# Nanobody design against a Prevotellaceae pyrophosphokinase

The target is 2-amino-4-hydroxy-6-hydroxymethyldihydropteridine pyrophosphokinase, an enzyme of folate biosynthesis, from Prevotellaceae. The site spans several strands, the helices beside them and adjoining loops.

Target sequence: MDSSNQFLLLSLGTNNEQVKHMDDAQKYIDQAFTNVRYSKCIWTAPVGGGTNLYLNRLAVTSTALSYDKVVEITKDIERRLGRMAEDKRRHRVPIDIDVLQLGQSVYHDKDWQRQYVKQLLSDIGL

Starting nanobody (VHH): QVQLVESGGGLVQAGGSLRLSCAASGSTSSAFRMGWYRQAPGKQRELVAAIIALVFKDYADSVKGRFTLSRDNAKNTVYLQMNSLKPEDTAVYYCNVDNFRDYWGQGTQVTVSS

The predicted pose of the binder on its target:
């Protein structure tokens, strides 16, 4: 297998057209990475100034890509789904994709403490 | 390829402690889960404890508060500290690594006598 590959953990979240945007994001992720495993989805309370629920999911895979290249890919996906001209209202998140871990490097330390992240890690670890 | 070598099993009286070690050779850089399963005679193999994505530890309910999983990344080794052992903990304990393929050790016997 890919002995040069490193573990990649992504966190996906959306508070707008949540099922559609999550499905679209997963299609892009599946095109960019191989053998991606997904957790179940979970609905979580609104954050920031908005009132829309979030739909959250974790994705795990392995990759030989650098952190910068992975972020470039996730930002491209976010842009394609963001529709900036139509989303000028605040608090609308068509999709956020964050790198939580690549190899031995951990990112977004505060996100790891969120209850839904712990729940989804336990789910996907089965 | 990943090869796993367990050690630390044995016979212990109820209430006692054991420390299991699992040394991994080969690359575990893509490992999603590392941990321990156990299988008692006539039963299915069950999760005991796992580290998922470096830092998240998940424990079977039956061992919470008694067993502690830890990892030494420098030695590429996971440890299971087992305290307050009970006869029901008697089983073969297997080290597991999942790097999108499952790898298993040969198993180490833990026997807890009353």
């Amino acid at each position: 297998m890919d002995s040069s590959n490193q573990f990649l953990l992504l966190s996906l979240g959306t508070n707008n057209e949540q099922v559609k945007h999550m499905d679209d994001a997963q299609k892009y992720i599946d095109q960019a990475f191989t053998n991606v495993r997904y957790s179940k989805c979970i609905w979580t309370a609104p954050v920031g100034g908005g009132t829309n629920l979030y739909l959250n999911r974790l994705a795990v895979t392995s990759t030989a890509l650098s952190y910068d290249k992975v972020v470039e890919i996730t930002k491209d996906i976010e842009r394609r789904l963001g529709r900036m001209a139509e989303d000028k209202r605040r608090h609308r998140v068509p999709i956020d994709i964050d790198v939580l871990q690549l190899g031995q490097s951990v990112y977004h330390d505060k996100d790891w403490q969120r209850q839904y992240v712990k729940q989804l890690l336990s789910d996907i670890g089965l | 390829q990943v090869q796993l070598v367990e050690s630390g099993g044995g016979l212990v009286q109820a209430g006692g402690s054991l420390r299991l070690s699992c040394a991994a050779s080969g690359s575990t850089s893509s490992a999603f889960r590392m941990g321990w399963y156990r299988q008692a005679p006539g039963k299915q193999r069950e999760l005991v404890a796992a580290i998922i994505a470096l830092v998240f530890k998940d424990y079977a309910d039956s061992v919470k508060g008694r067993f502690t999983l830890s990892r030494d990344n420098a030695k590429n080794t996971v440890y299971l500290q087992m305290n307050s052992l009970k006869p029901e903990d008697t089983a073969v304990y297997y080290c597991n690594v999942d790097n999108f393929r499952d790898y298993w050790g040969q198993g180490t016997q833990v026997t807890v006598s009353s």

Numbering is sequential along each chain and follows no antibody scheme. At the start, the binder's CDR1 lies near target Phe7, CDR2 near target Trp112 and Leu121, and CDR3 near target Arg37. All structures and binding effects here are computed predictions, not experimental findings. Each variant is made from the template, the best design up to that point.

## CDR2 and its surroundings

Applied to the starting template, Asp58→Val is predicted to favor binding. Binder Asp58 hydrogen-bonds to target Ser122, whereas valine only grazes target Ser122 and Leu126. Binder Ile52 also gains contact with that leucine. A small nonpolar residue probably suits this edge better than a carboxylate, even at the cost of a hydrogen bond. The swap enters the template.

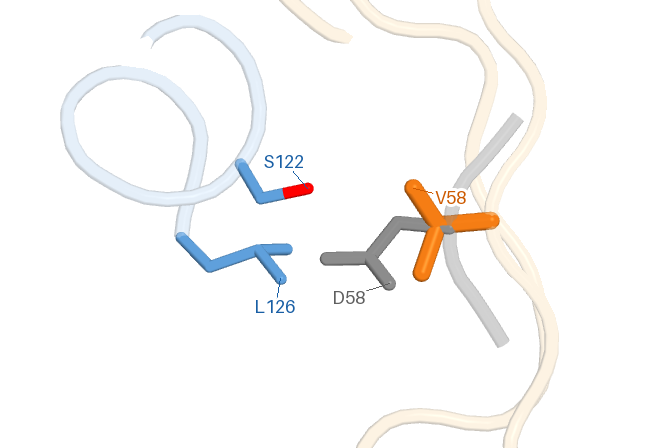
Asp58→Val, with the old side chain in gray, the new one in orange, and target Ser122 and Leu126 in blue. The close-ups each come from a single predicted structure, whose polar contacts are dashed; a bond that most other predictions lack is treated as absent in the text.

Modelled binding after Leu54→Phe deteriorates. Binder Leu54 rests against target Gln101, Gln104 and Val106, with a backbone hydrogen bond to Gln101. The ring instead meets target Gly103 and Gln104, and the bond passes to binder Ala53. Binder Phe56 also loses target Ser122, and binder Phe100 loses target Phe7, suggesting that the bulk displaces more than its own loop. The template keeps leucine.

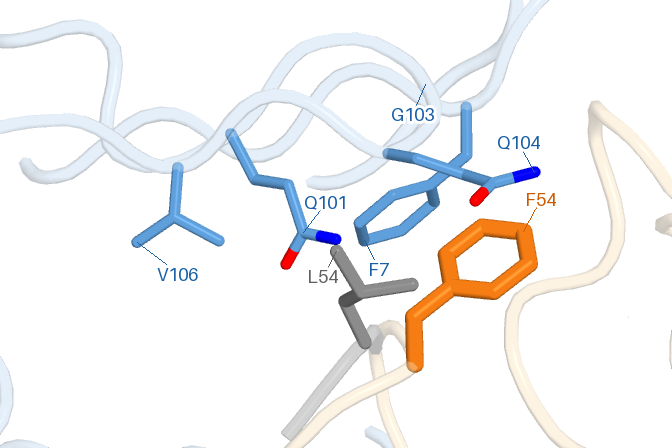
Leu54→Phe with target Phe7, Gln101, Gly103, Gln104 and Val106.

With Phe56→Glu under evaluation, the result is expected to be a far looser binder than the template. Binder Phe56 covers target Lys118, Leu121 and Ser122, but the variant cannot be placed reliably on the target. Despite the nearby lysine, a charge seems a poor substitute for a broad nonpolar face. The swap is dropped.

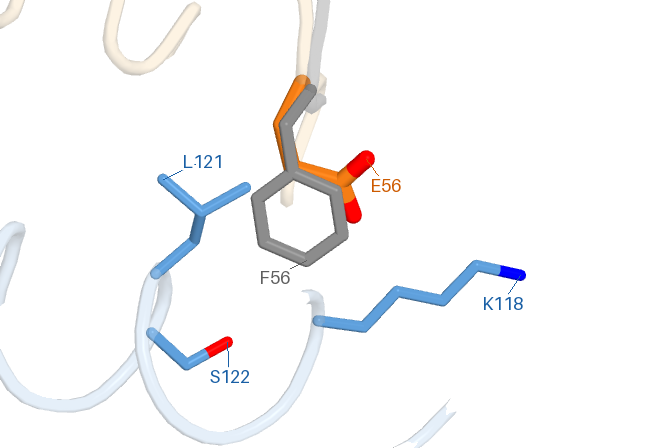
Phe56→Glu laid onto the template's pose, beside target Lys118, Leu121 and Ser122.

Set against the template, the Phe56→Tyr variant has inferior predicted binding. The ring still meets target Lys118 and Leu121 but leaves Ser122. Binder Leu54 loses target Val106, and its bond to target Gln101 moves to binder Ala53. Accommodating the hydroxyl may shift the loop. Phenylalanine stays.

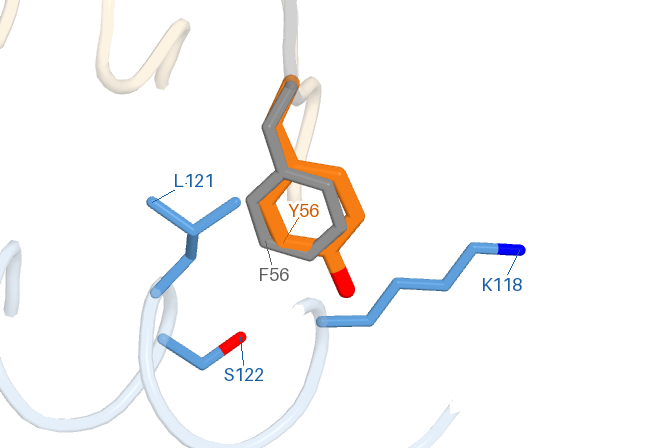
Phe56→Tyr with target Lys118, Leu121 and Ser122.

Ser27→Arg together with Val55→Glu greatly weakens computed binding. In CDR1, binder Ser27 has no lasting partner, while arginine reaches target Ser3. In CDR2, binder Val55 leans on target Trp112, while glutamate finds no stable contact. Binder Leu54 also loses target Val106, and binder Phe100 loses target Phe7. This variant alone cannot assign the loss to either swap, and the template is unchanged.

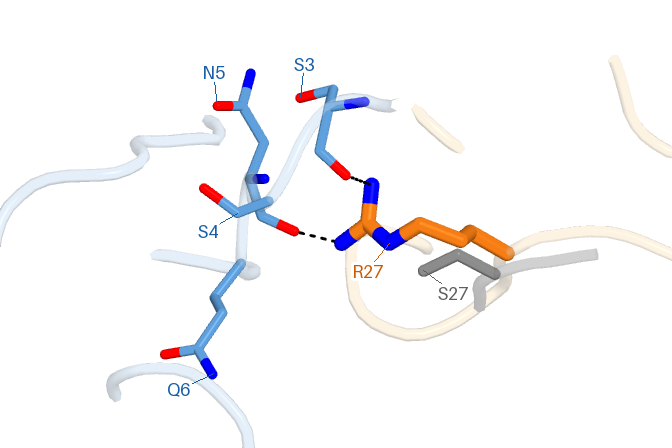
Ser27→Arg with target Ser3, Ser4, Asn5 and Gln6.

Applied to the template, Val58→Ile is predicted to disfavor binding. Isoleucine settles against target Ser122, which valine only brushes. However, binder Ile52 loses target Leu121 and Leu126, and the binder's framework residue Leu47 also parts from target Leu126. The extra carbon may act as a wedge, improving its own contact while lifting its neighbors away. Valine is retained.

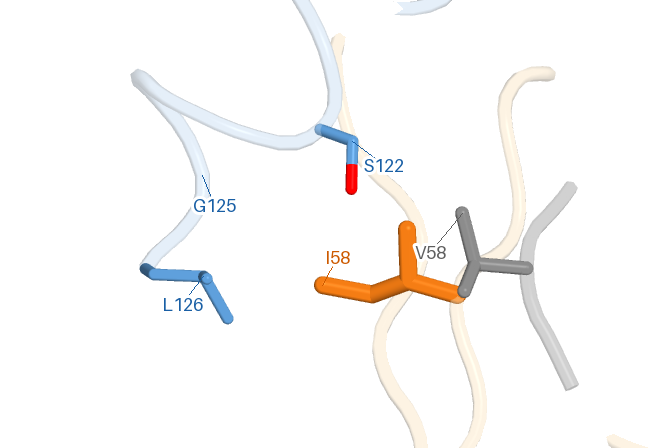
Val58→Ile with target Ser122, Gly125 and Leu126.

Modelled binding after Ala31→Ile and Leu54→Ile improves. Binder position 31 only skims target Phe7 with either side chain. Binder Ile54 keeps the backbone bond to target Gln101 and the packing against Gln101 and Gln104, but not Val106. These contacts do not explain the gain, and neither swap can be credited alone. Both enter the template.

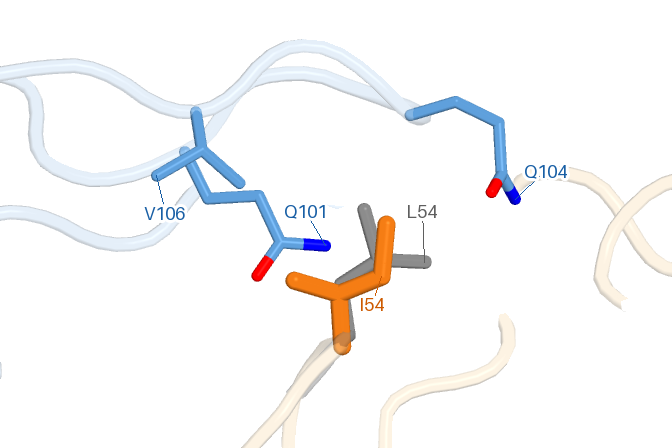
Leu54→Ile with target Gln101, Gln104 and Val106.

## CDR1 beside target Phe7

When the swap is Ser30→Gly, the result is expected to be a looser binder than the template. Binder Ser30 lightly touches target Asn5, Gln6, Phe7 and Ser62. Glycine loses the last of these, while binder Ser29 gains a hydrogen bond to the backbone of target Asn5. Such small changes explain little, though glycine's flexibility could make the loop costlier to order. Serine stays.

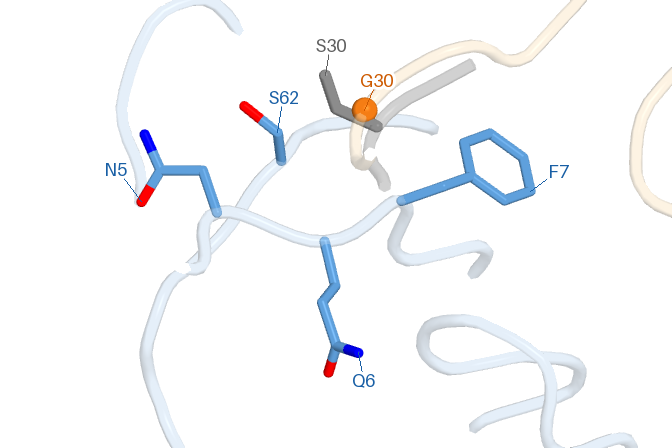
Ser30→Gly with target Asn5, Gln6, Phe7 and Ser62.

Compared with the template, the Phe32→Ser variant has far inferior predicted binding. Binder Phe32 lies against target Phe7 and Arg37, and serine keeps only Phe7. Binder Ser29 again gains the bond to target Asn5, but this apparently cannot replace the surface that an aromatic ring buries. The swap is discarded.

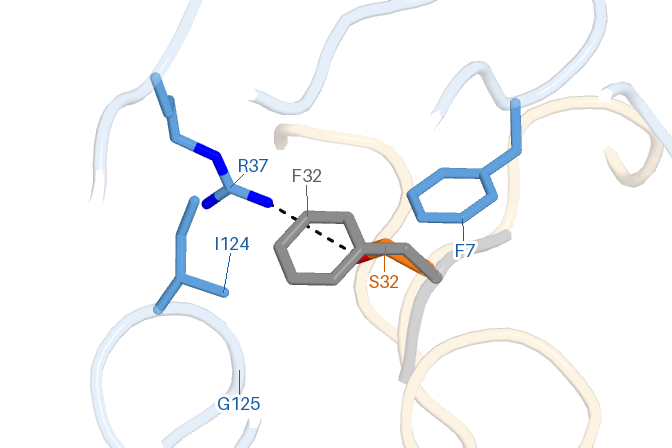
Phe32→Ser with target Phe7, Arg37, Ile124 and Gly125.

## The binder's loops across the helices and strands

Ile52→Asn sharply weakens computed binding. In CDR2, binder Ile52 nestles against target Leu121, Gly125 and Leu126; with asparagine, no dependable bound arrangement emerges. The side chains are similar in size, so the likely problem is a polar amide in a nonpolar patch. The template keeps isoleucine.

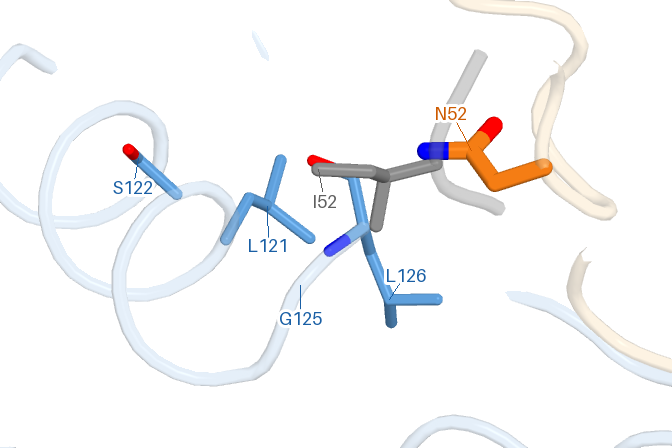
Ile52→Asn with target Leu121, Ser122, Gly125 and Leu126.

Introduced into the template, Phe100→Leu is predicted to strongly disfavor binding. In CDR3, binder Phe100 spans target Phe7, Arg37, Val60, Thr61 and Ser62 and makes a backbone hydrogen bond to Arg37. Leucine retains only the packing against target Arg37 and Thr61, and binder Phe32 loses that arginine. Hydrophobicity alone seems insufficient without the ring's flat shape and reach. The swap is dropped.

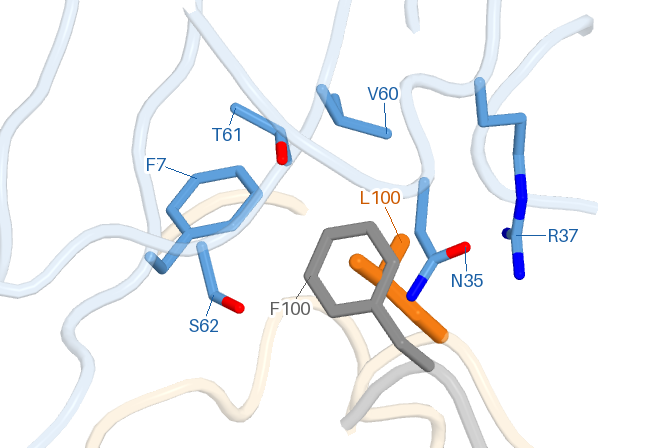
Phe100→Leu with target Phe7, Arg37, Val60, Thr61 and Ser62.

Modelled binding after Ile54→Tyr and Asp98→Glu deteriorates greatly. Binder position 98 forms a salt bridge with target Arg37 as either acid. Binder Tyr54 keeps target Gln104 but trades Gln101 for Phe7 and Gly103, and binder Ala53 takes over the backbone bond. In CDR1, binder Ser29 loses its backbone bond with target Phe7, and binder Phe32 loses target Arg37. The resemblance to Leu54→Phe suggests that the ring is at fault, but the longer acid may contribute. Neither swap is kept.

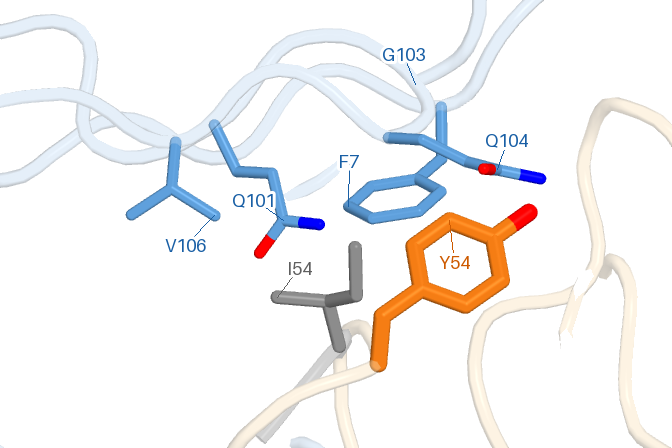
Ile54→Tyr with target Phe7, Gln101, Gly103, Gln104 and Val106.

In the case of Phe56→Val, the binder is expected to hold the target more loosely than the template does. Valine keeps target Lys118 but gives up the ring's contacts with Leu121 and Ser122. Binder Ala53 picks up target Leu121, while binder Phe32 loses target Arg37. Valine is probably too short to cover this stretch of helix, and the template stays as it is.

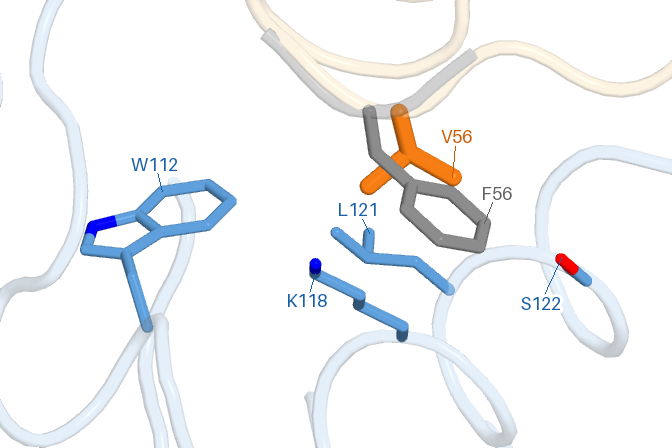
Phe56→Val with target Trp112, Lys118, Leu121 and Ser122.

Set against the template, the Phe100→Tyr variant has far inferior predicted binding. Binder Phe100 fits against the target strands bearing Phe7 and Val60, whereas the tyrosine variant yields no convincing model of the complex. The hydroxyl may lack room or a hydrogen-bond partner. Taken with the leucine result, this suggests a spot selective for both shape and polarity. Phenylalanine remains.

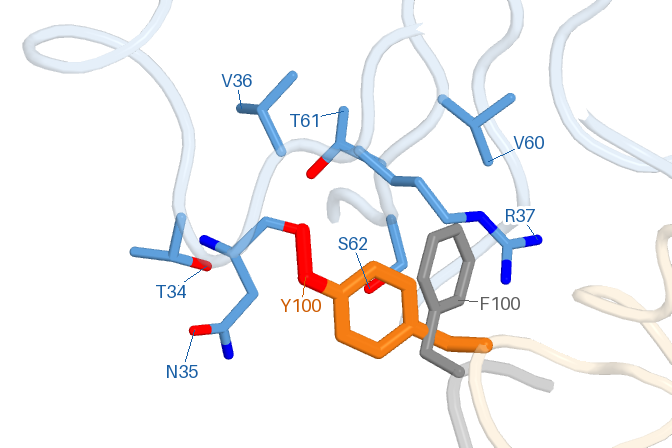
Phe100→Tyr with target Asn35, Arg37, Val60, Thr61 and Ser62.

Ser29→Ile combined with Ala53→Val severely weakens computed binding. In the template, binder Ser29 touches target Gln6 and pairs backbone to backbone with target Phe7, while binder Ala53 sits against target Phe7 and Trp112. The variant's placement is too uncertain for its contacts to be read. Either larger side chain could crowd a close approach, and their effects cannot be separated. Both are discarded.

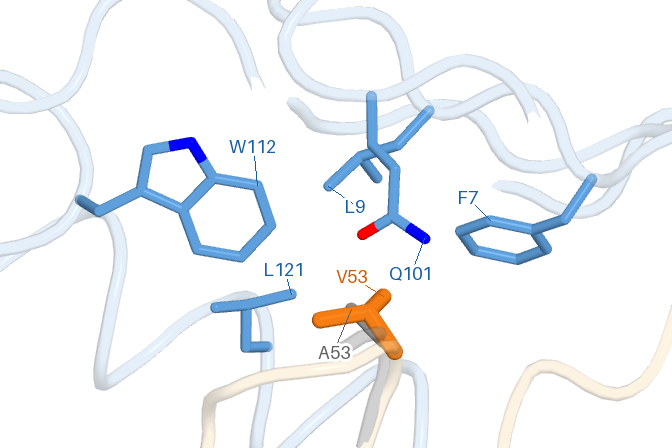
Ala53→Val with target Phe7, Leu9, Gln101, Trp112 and Leu121.

Applied to the template, Val55→Glu is predicted to favor binding. Glutamate gives up valine's contact with target Trp112 and has no lasting partner. Binder Ile54 now packs against that tryptophan instead of target Gln101, binder Val58 settles onto target Leu126, and binder Phe32 loses target Arg37. The glutamate may face solvent and let its neighbors seat better. The earlier loss with this swap may therefore reflect the accompanying Ser27→Arg, or a template then lacking Ile31 and Ile54. The swap is kept.

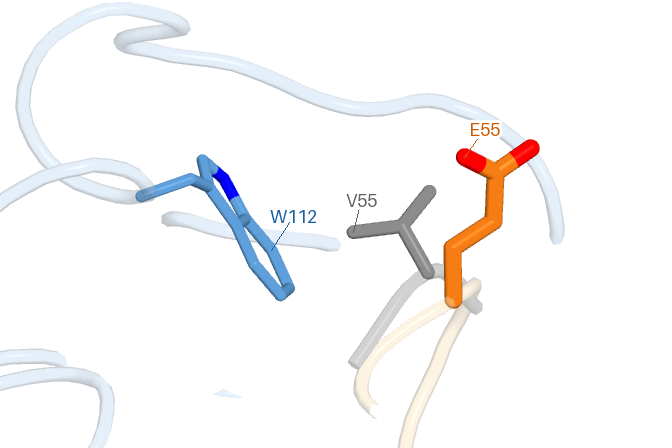
Val55→Glu with target Trp112.

## The whole interface

The best design carries Ala31→Ile, Leu54→Ile, Val55→Glu and Asp58→Val. It is predicted to bind far better than the starting nanobody, and its interface is modelled with confidence.

Final sequence: QVQLVESGGGLVQAGGSLRLSCAASGSTSSIFRMGWYRQAPGKQRELVAAIIAIEFKVYADSVKGRFTLSRDNAKNTVYLQMNSLKPEDTAVYYCNVDNFRDYWGQGTQVTVSS

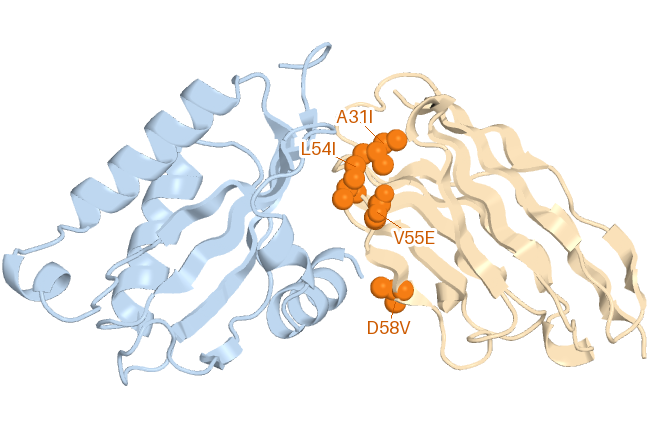
The final complex, with the target in pale blue, the binder in pale orange and the side chains that differ from the start as orange spheres.

The predictions favor a binder with a closely fitted nonpolar core. Binder Phe32 and Phe100 cover the strands around target Phe7, while binder Ile52 and Phe56 cover the helix around target Leu121. Every replacement tried at these positions lowers predicted binding, including tyrosine at 56 and 100. Around this core, binder Ser29 and Ile54 make backbone bonds to target Phe7 and Gln101 respectively, binder Arg33 bonds to the backbone of target Gly125, and binder Asp98 pairs with target Arg37, though no variant isolates the worth of these links.

At the binder's rim, the predictions favor serine over glycine at 30, a branched aliphatic residue over a ring at 54, glutamate at 55 in the background of Ile31 and Ile54, and valine over aspartate or isoleucine at 58. They argue against shrinking the core or making it more polar, and against enlarging binder positions 29 and 53 together.